Substitutions in a minibinder against a phosphotyrosine protein phosphatase I domain-containing protein

Target, a phosphotyrosine protein phosphatase I domain-containing protein from Actinomycetota (possibly one domain of it): MTEPREIVVVCYGNICRSPMGEVLLQRALDERLGEGAILVTSAGIGADDGRPPSQGTIKAMAARGIDLRFTRSTYLTAAHAARAWRLYCMEQYQMDRVRALLDEHPERVMLLDGEEVPDPIGSGQQIYDEVALQIERLLPAVVDDIARAISAEEAPV

Starting minibinder: RRIRRLRDPAARRRLVRALERLIEAARRAGFSEANVRYVIRLYRSVKYEGEISDADLEILEEIRAAV

In silico complex, binder last:
């Protein structure tokens, strides 16, 4: 059984930003490349395992028809990071820390279209909604870049 | 982090197969793909690392009861 390329979306706690990034990127990639062509997961560089997403994230994703009832936070292990075809971090310091975990190909650790996404933790719902909108705005360029990279890997020379 | 390491290869294989079946059952039960992917993430952690946290085991029991 051939397993799909895995993309890991990374933030600090894996309860606010990276759960949004995961589900929104997964949906965009399914639309562009077909259902299940890429597996998108998320994790946090300082996460506790098994925490539900923040209420702000749950509400923002529910407004988009995405149910996160059983989704839980995951600590980003070096092994998980090493399995990833690409990792997308929310902030530069997170990218630097993830790159330090990897023995090979640190260039696969990126920001979403080169832009930081600020942490909404401790803020009202409006800030969570703004984070979701920011991620959605960044995703077309991210998806295009992913599609081009895959085409380049699979093209005859 | 409270991690259970699956040192017995047979126990590891059994859990991998159980997680494969749970993924299929969750899809048939109409779980969102986001929730199914959480189970997929656990499956990959067991399959590739032989590890699963105690917190994840508690959630797996909730998922099994819901399918």
């Amino acid at each position: 059984m051939t397993e799909p390329r895995e993309i890991v979306v990374v933030c600090y706690g894996n309860i606010c930003r990276s759960p949004m990034g995961e589900v929104l990127l997964q949906r965009a990639l399914d639309e562009r490349l077909g259902e299940g062509a890429i597996l998108v997961t998320s994790a946090g560089i300082g996460a506790d395992d098994g925490r539900p997403p923040s209420q702000g994230t749950i509400k923002a994703m529910a407004a988009r028809g995405i149910d996160l009832r059983f989704t839980r936070s995951t600590y980003l292990t070096a092994a998980h990071a090493a399995r990833a075809w690409r990792l997308y971090c929310m902030e530069q310091y997170q990218m630097d820390r993830v790159r330090a975990l990897l023995d090979e190909h640190p260039e696969r650790v990126m920001l979403l279209d080169g832009e930081e996404v600020p942490d909404p933790i401790g803020s009202g719902q409006q800030i969570y909604d703004e984070v979701a909108l920011q991620i959605e705005r960044l995703l077309p360029a991210v998806v295009d870049d992913i599609a081009r990279a895959i085409s380049a890997e699979e093209a005859p020379v | 982090r409270r991690i259970r390491r699956l040192r017995d290869p047979a126990a590891r294989r059994r859990l991998v197969r159980a997680l494969e079946r749970l993924i299929e059952a969750a899809r048939r039960a109409g779980f969102s793909e986001a929730n199914v992917r959480y189970v997929i993430r656990l499956y990959r952690s067991v399959k590739y690392e032989g590890e699963i946290s105690d917190a994840d085991l508690e959630i797996l029991e909730e998922i099994r009861a819901a399918v």

All structures and binding outcomes described here were predicted by computation, and none was measured.

Round 1. Tyr38→Ser was predicted to impair binding severely, and the starting sequence remained the working design. In the binder's second helix, Tyr38 had rested against target loop residues Thr71 and Arg72. With serine, the binder could not be placed reliably, suggesting that the large ring supplied support that a small hydroxyl side chain could not.

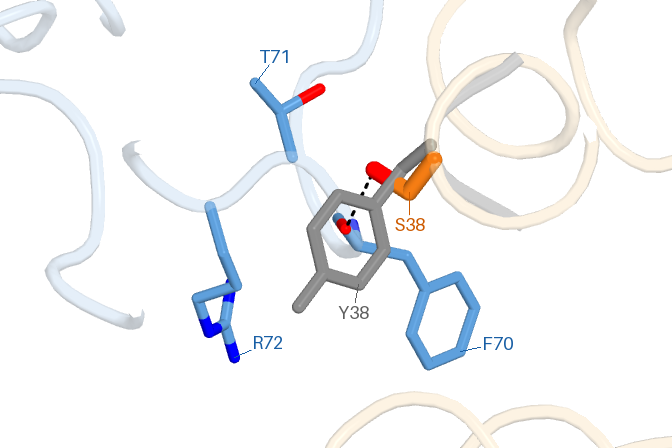
Tyr38→Ser beside target Phe70, Thr71 and Arg72, with the old side chain in gray, the new one in orange and target residues in blue. Dashes in these pictures mark polar contacts in a single prediction; the description keeps to bonds found in a majority of the models.

Round 2. Phe31→Leu was predicted to improve binding and entered the working design. Both side chains reached from a binder loop to target Phe70, so this hydrophobic contact did not require a second aromatic ring. Elsewhere, binder Arg41 gained contact with target His80. Leucine may have fitted more comfortably, although the contacts gave no clear reason for the gain.

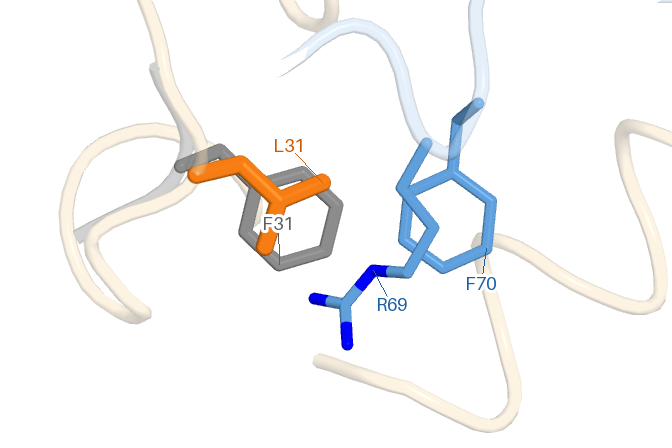
Phe31→Leu with target Arg69 and Phe70.

Round 3. Tyr38→His had a strongly negative predicted effect and was discarded. As with serine, no dependable binding arrangement emerged. Histidine's smaller, more polar ring apparently could not substitute for tyrosine against target Thr71 and Arg72.

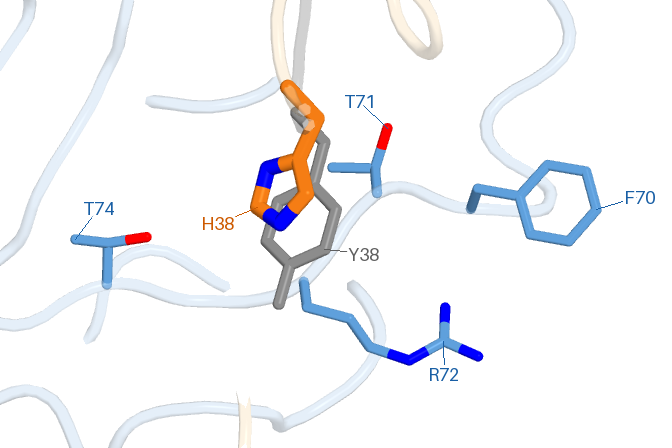
Tyr38→His with target Phe70, Thr71, Arg72 and Thr74.

Round 4. Leu31→Ile was inferior by the score, so leucine stayed. Isoleucine still met target Phe70, but binder Asn35 lost hydrogen bonds to target Asp67 and the Arg69 backbone, and binder Glu49 lost one to the target His80 backbone. Branching closer to the main chain may have shifted the binder loop and disturbed the polar contacts.

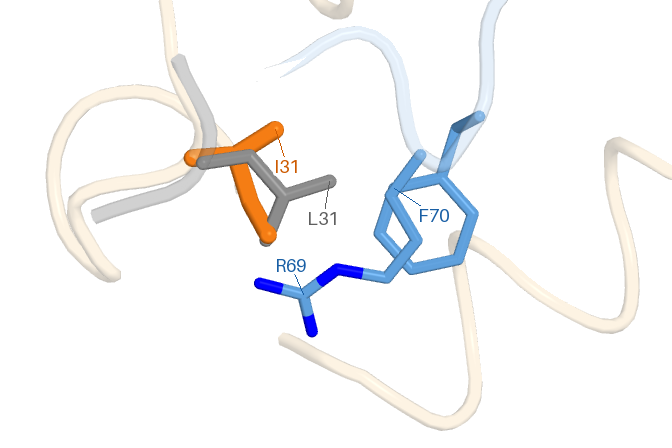
Leu31→Ile near target Arg69 and Phe70.

Round 5. Asn35→Gln was predicted to be harmful and was not kept. From the second helix, asparagine had hydrogen-bonded to target Asp67 and the backbone of Arg69, Phe70 and Thr71. Glutamine retained only the packing against Phe70. Binder Leu31, Ser32 and Arg37 also lost contacts, while Ala34 and Tyr43 gained some. The extra methylene probably carried the amide beyond the position where the target loop could bond to it.

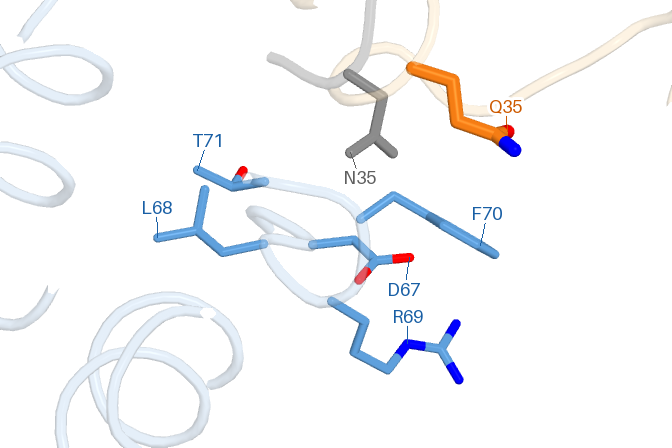
Asn35→Gln alongside target Asp67, Leu68, Arg69, Phe70 and Thr71.

Round 6. Ile63→Val was far inferior by the score and was rejected. Either residue touched target Phe70 from the third helix, and the variant even added contacts from binder Arg37 and Tyr48 to target Gln26 and Glu3, respectively. The contacts therefore did not explain the decline. Removing a methyl group may have loosened packing around Phe70 or within the binder.

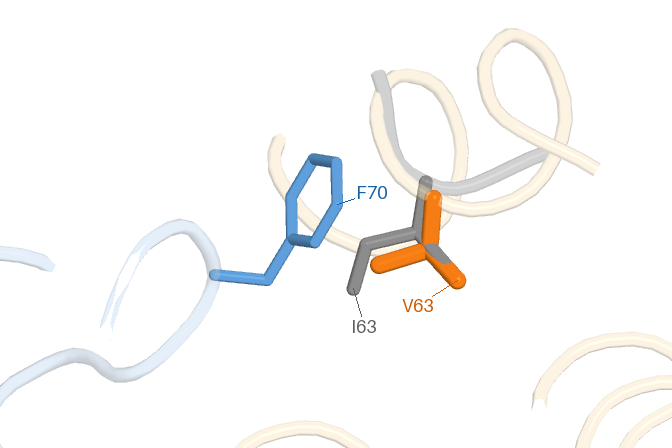
Ile63→Val with target Phe70.

Round 7. For Asp56→Gln the predicted effect was positive, and glutamine joined Leu31 in the working design. The aspartate, in the third helix, had been close to the similarly charged target Asp49. Neutral glutamine packed against that residue, and binder Ser53 gained a hydrogen bond to it, making relief of repulsion a likely explanation. Meanwhile, binder Arg41 exchanged a hydrogen bond with target Thr74 for one with His80 and approached Arg83, and binder Glu49 lost its bond to the His80 backbone.

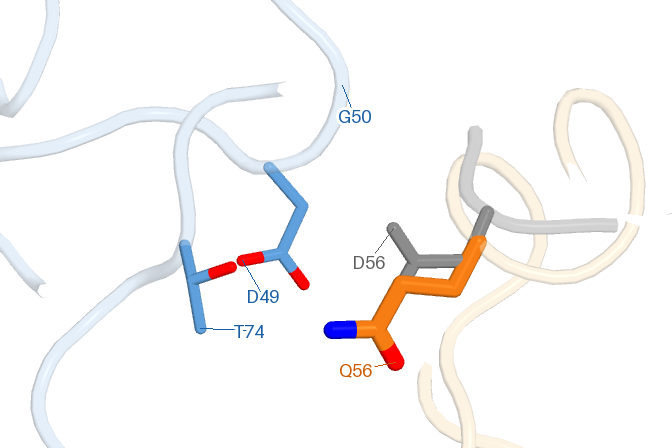
Asp56→Gln with target Asp49, Gly50 and Thr74.

Round 8. Lys47→Glu was predicted to impair binding greatly, and lysine was retained. Lys47, in the second helix, had formed a salt bridge with target Glu3, whereas glutamate found no stable partner. Reversing the charge removed an attraction and probably introduced repulsion near the target's acidic N-terminal segment.

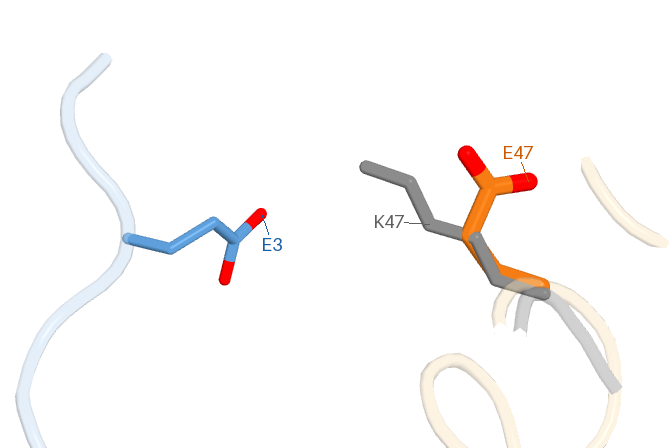
Lys47→Glu with target Glu3.

Round 9. Leu31→Phe was predicted to be harmless but no real improvement, so the working design kept leucine. The restored ring contacted target Phe70, as leucine had. The advantage of leucine in round 2 was thus not evident with Gln56 present and may have been modest or dependent on context.

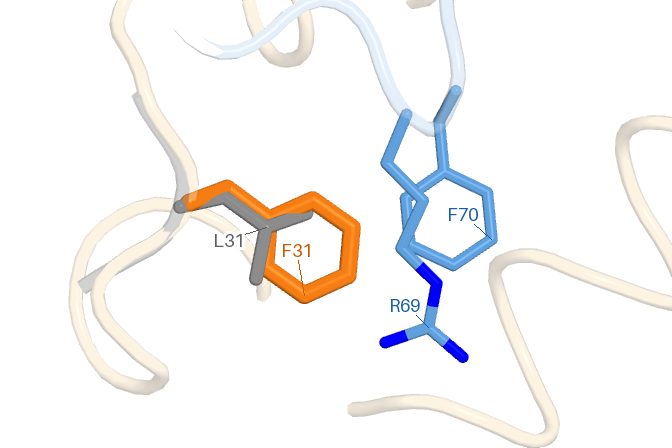
Leu31→Phe beside target Arg69 and Phe70.

Round 10. Ile59→Tyr had a negative predicted effect and was dropped. Isoleucine in the third helix had lain against target Arg72. Tyrosine preserved this contact, reached Phe70 and hydrogen-bonded to its backbone. However, binder Leu31 lost Phe70, and binder Asn35 lost its bonds to target Asp67 and the Arg69 backbone. The bulky ring seemed to gain its contacts by displacing established ones.

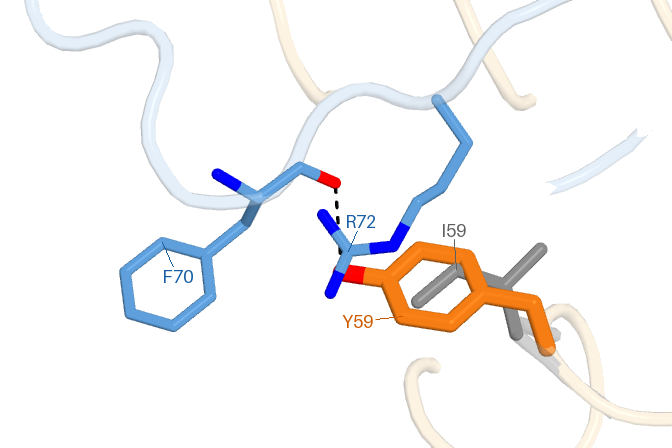
Ile59→Tyr with target Phe70 and Arg72.

Round 11. Arg41→Ala was predicted to be helpful and was added to the working design. This second-helix arginine had packed against target Thr41 and His80 and hydrogen-bonded to the latter, but it also lay near the positive charge of target Arg83. Alanine only grazed Thr41. Removing the repulsion, and perhaps the cost of immobilizing a long side chain, apparently outweighed the lost contacts.

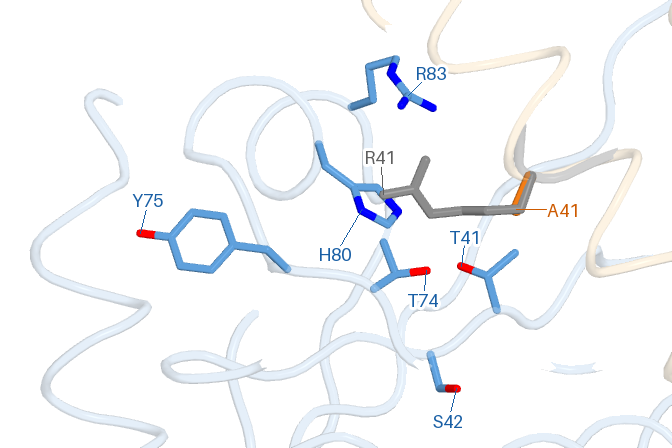
Arg41→Ala with target Thr41, Ser42, Thr74, Tyr75, His80 and Arg83.

Round 12. Tyr48→Phe left predicted binding essentially unchanged, and tyrosine stayed. Both rings lay against target Arg83 from the second helix, and phenylalanine also touched target Glu3. The hydroxyl therefore appeared dispensable.

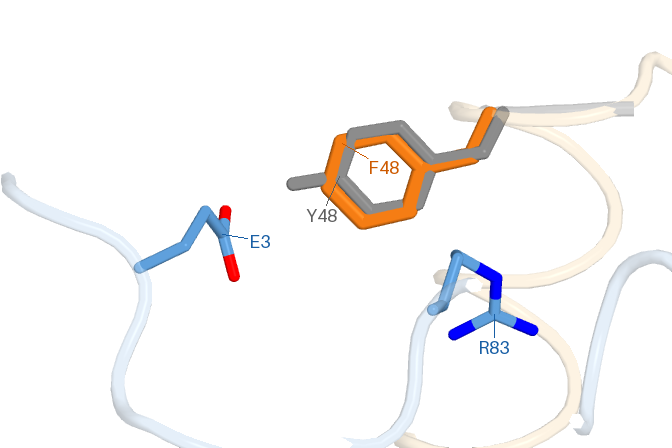
Tyr48→Phe with target Glu3 and Arg83.

Round 13. Ala55→Phe was inferior by the score and was not adopted. Both residues contacted target Asp49 from the third helix, but with phenylalanine the neighboring binder Gln56 no longer did. A large hydrophobic ring was probably a poor partner for the carboxylate and may have crowded out the glutamine.

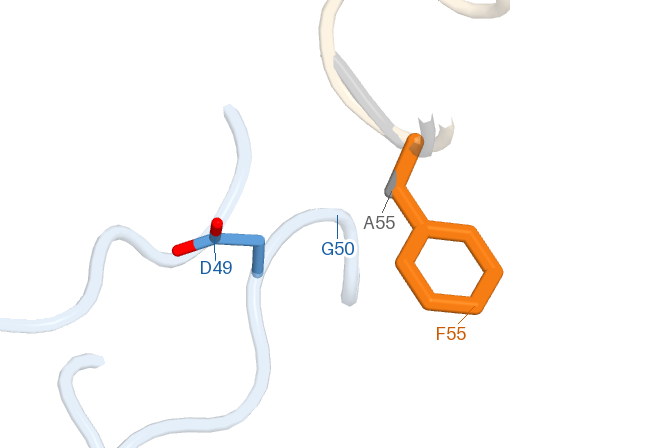
Ala55→Phe with target Asp49 and Gly50.

Round 14. Glu49→Gln was predicted to be very harmful, so glutamate remained. At this second-helix position, both residues packed against target Ala79 and Arg83, but the salt bridge to Arg83 became a hydrogen bond. A new bond from binder Tyr48 to target Glu3 did not compensate. Because the two side chains are so similar in size, the result pointed to a need for the negative charge.

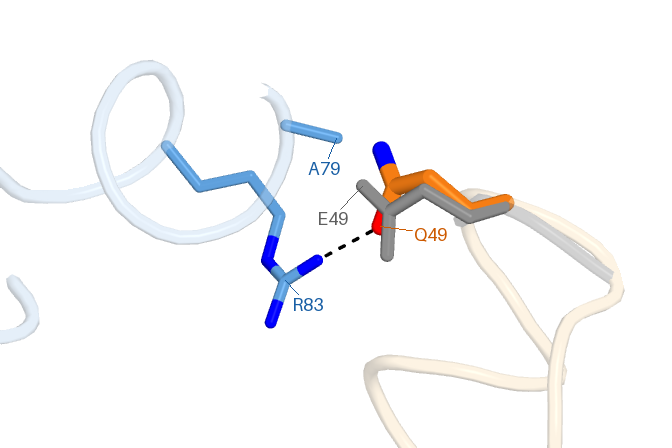
Glu49→Gln with target Ala79 and Arg83.

Round 15. The predicted effect of Ala34→Tyr was strongly negative, and alanine was kept. Early in the second helix, it had only brushed target Val23, Ile66, Asp67, Leu68 and Thr71. Tyrosine packed against Val23 and Ile66, but binder Ser32 lost its packing on target Asp67 and binder Asn35 its hydrogen bond to it. Binder Arg37 traded its salt bridge with target Glu22 for contacts with Gln26 and Asp30, and binder Glu33 approached the like charge of target Glu35. The ring probably wedged this end of the helix out of position.

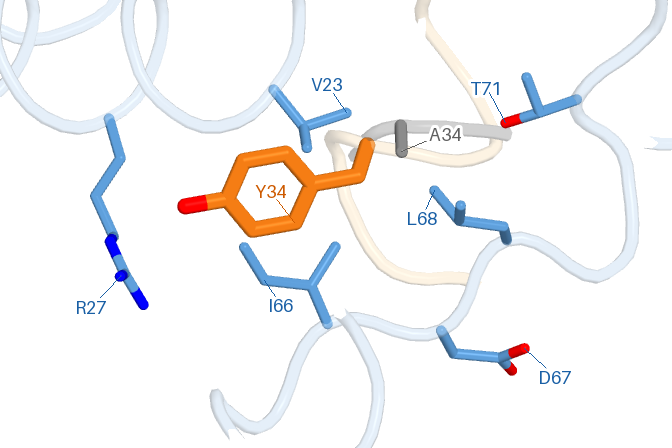
Ala34→Tyr among target Val23, Arg27, Ile66, Asp67, Leu68 and Thr71.

Round 16. Leu31→Met was predicted to impair binding and was rejected. Methionine maintained contact with target Phe70, and binder Tyr48 gained a hydrogen bond to target Glu3. However, binder Asn35 lost its bond to target Asp67, and binder Tyr38 lost contact with target Thr71. As with isoleucine, reaching Phe70 seemed insufficient when neighboring contacts were disturbed.

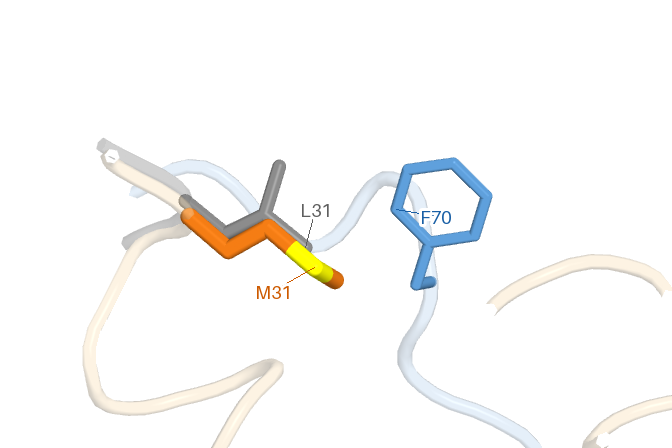
Leu31→Met with target Phe70.

The best design overall carried Phe31→Leu + Arg41→Ala + Asp56→Gln. It was far superior to the starting design by the score, and its interface was predicted with confidence.

Final sequence: RRIRRLRDPAARRRLVRALERLIEAARRAGLSEANVRYVIALYRSVKYEGEISDAQLEILEEIRAAV

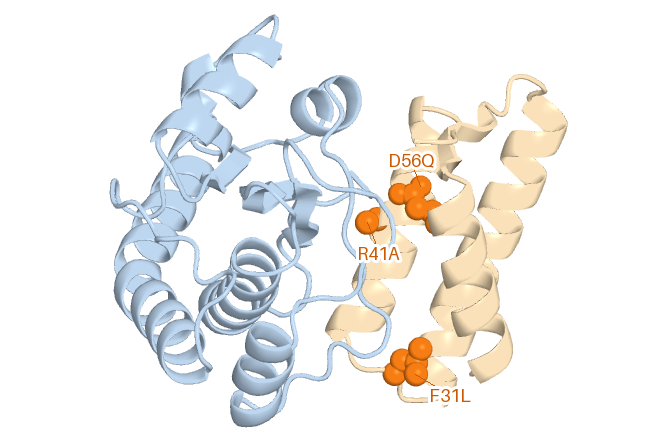
The whole final complex, with the target in pale blue, the binder in pale orange and side chains differing from the start as orange spheres.

Against the target loop from Asp67 to Arg72, the predictions favored closely fitted side chains. Binder Asn35 supplied a short amide for hydrogen bonding, and Tyr38 a large ring against target Thr71 and Arg72. Target Phe70 was best served by isoleucine at binder position 63 and leucine or phenylalanine at 31, with isoleucine at 59 beside target Arg72. Binder positions 34 and 55 did better with alanine than with an aromatic ring.

Elsewhere, the predictions favored complementary charge: binder Lys47 opposite target Glu3, and binder Glu49 opposite target Arg83, with either tyrosine or phenylalanine at 48. Binder Arg37 and Arg44 also formed modelled salt bridges, to target Glu22 and to Glu3 and Glu6, respectively, but were never varied. Neutral residues were preferred at binder position 56, near target Asp49, and at 41, near target Arg83. The changes to avoid were those that broke the tested salt bridges, shrank Tyr38 or Ile63, or added contacts at the expense of the hydrogen bonds around Asn35.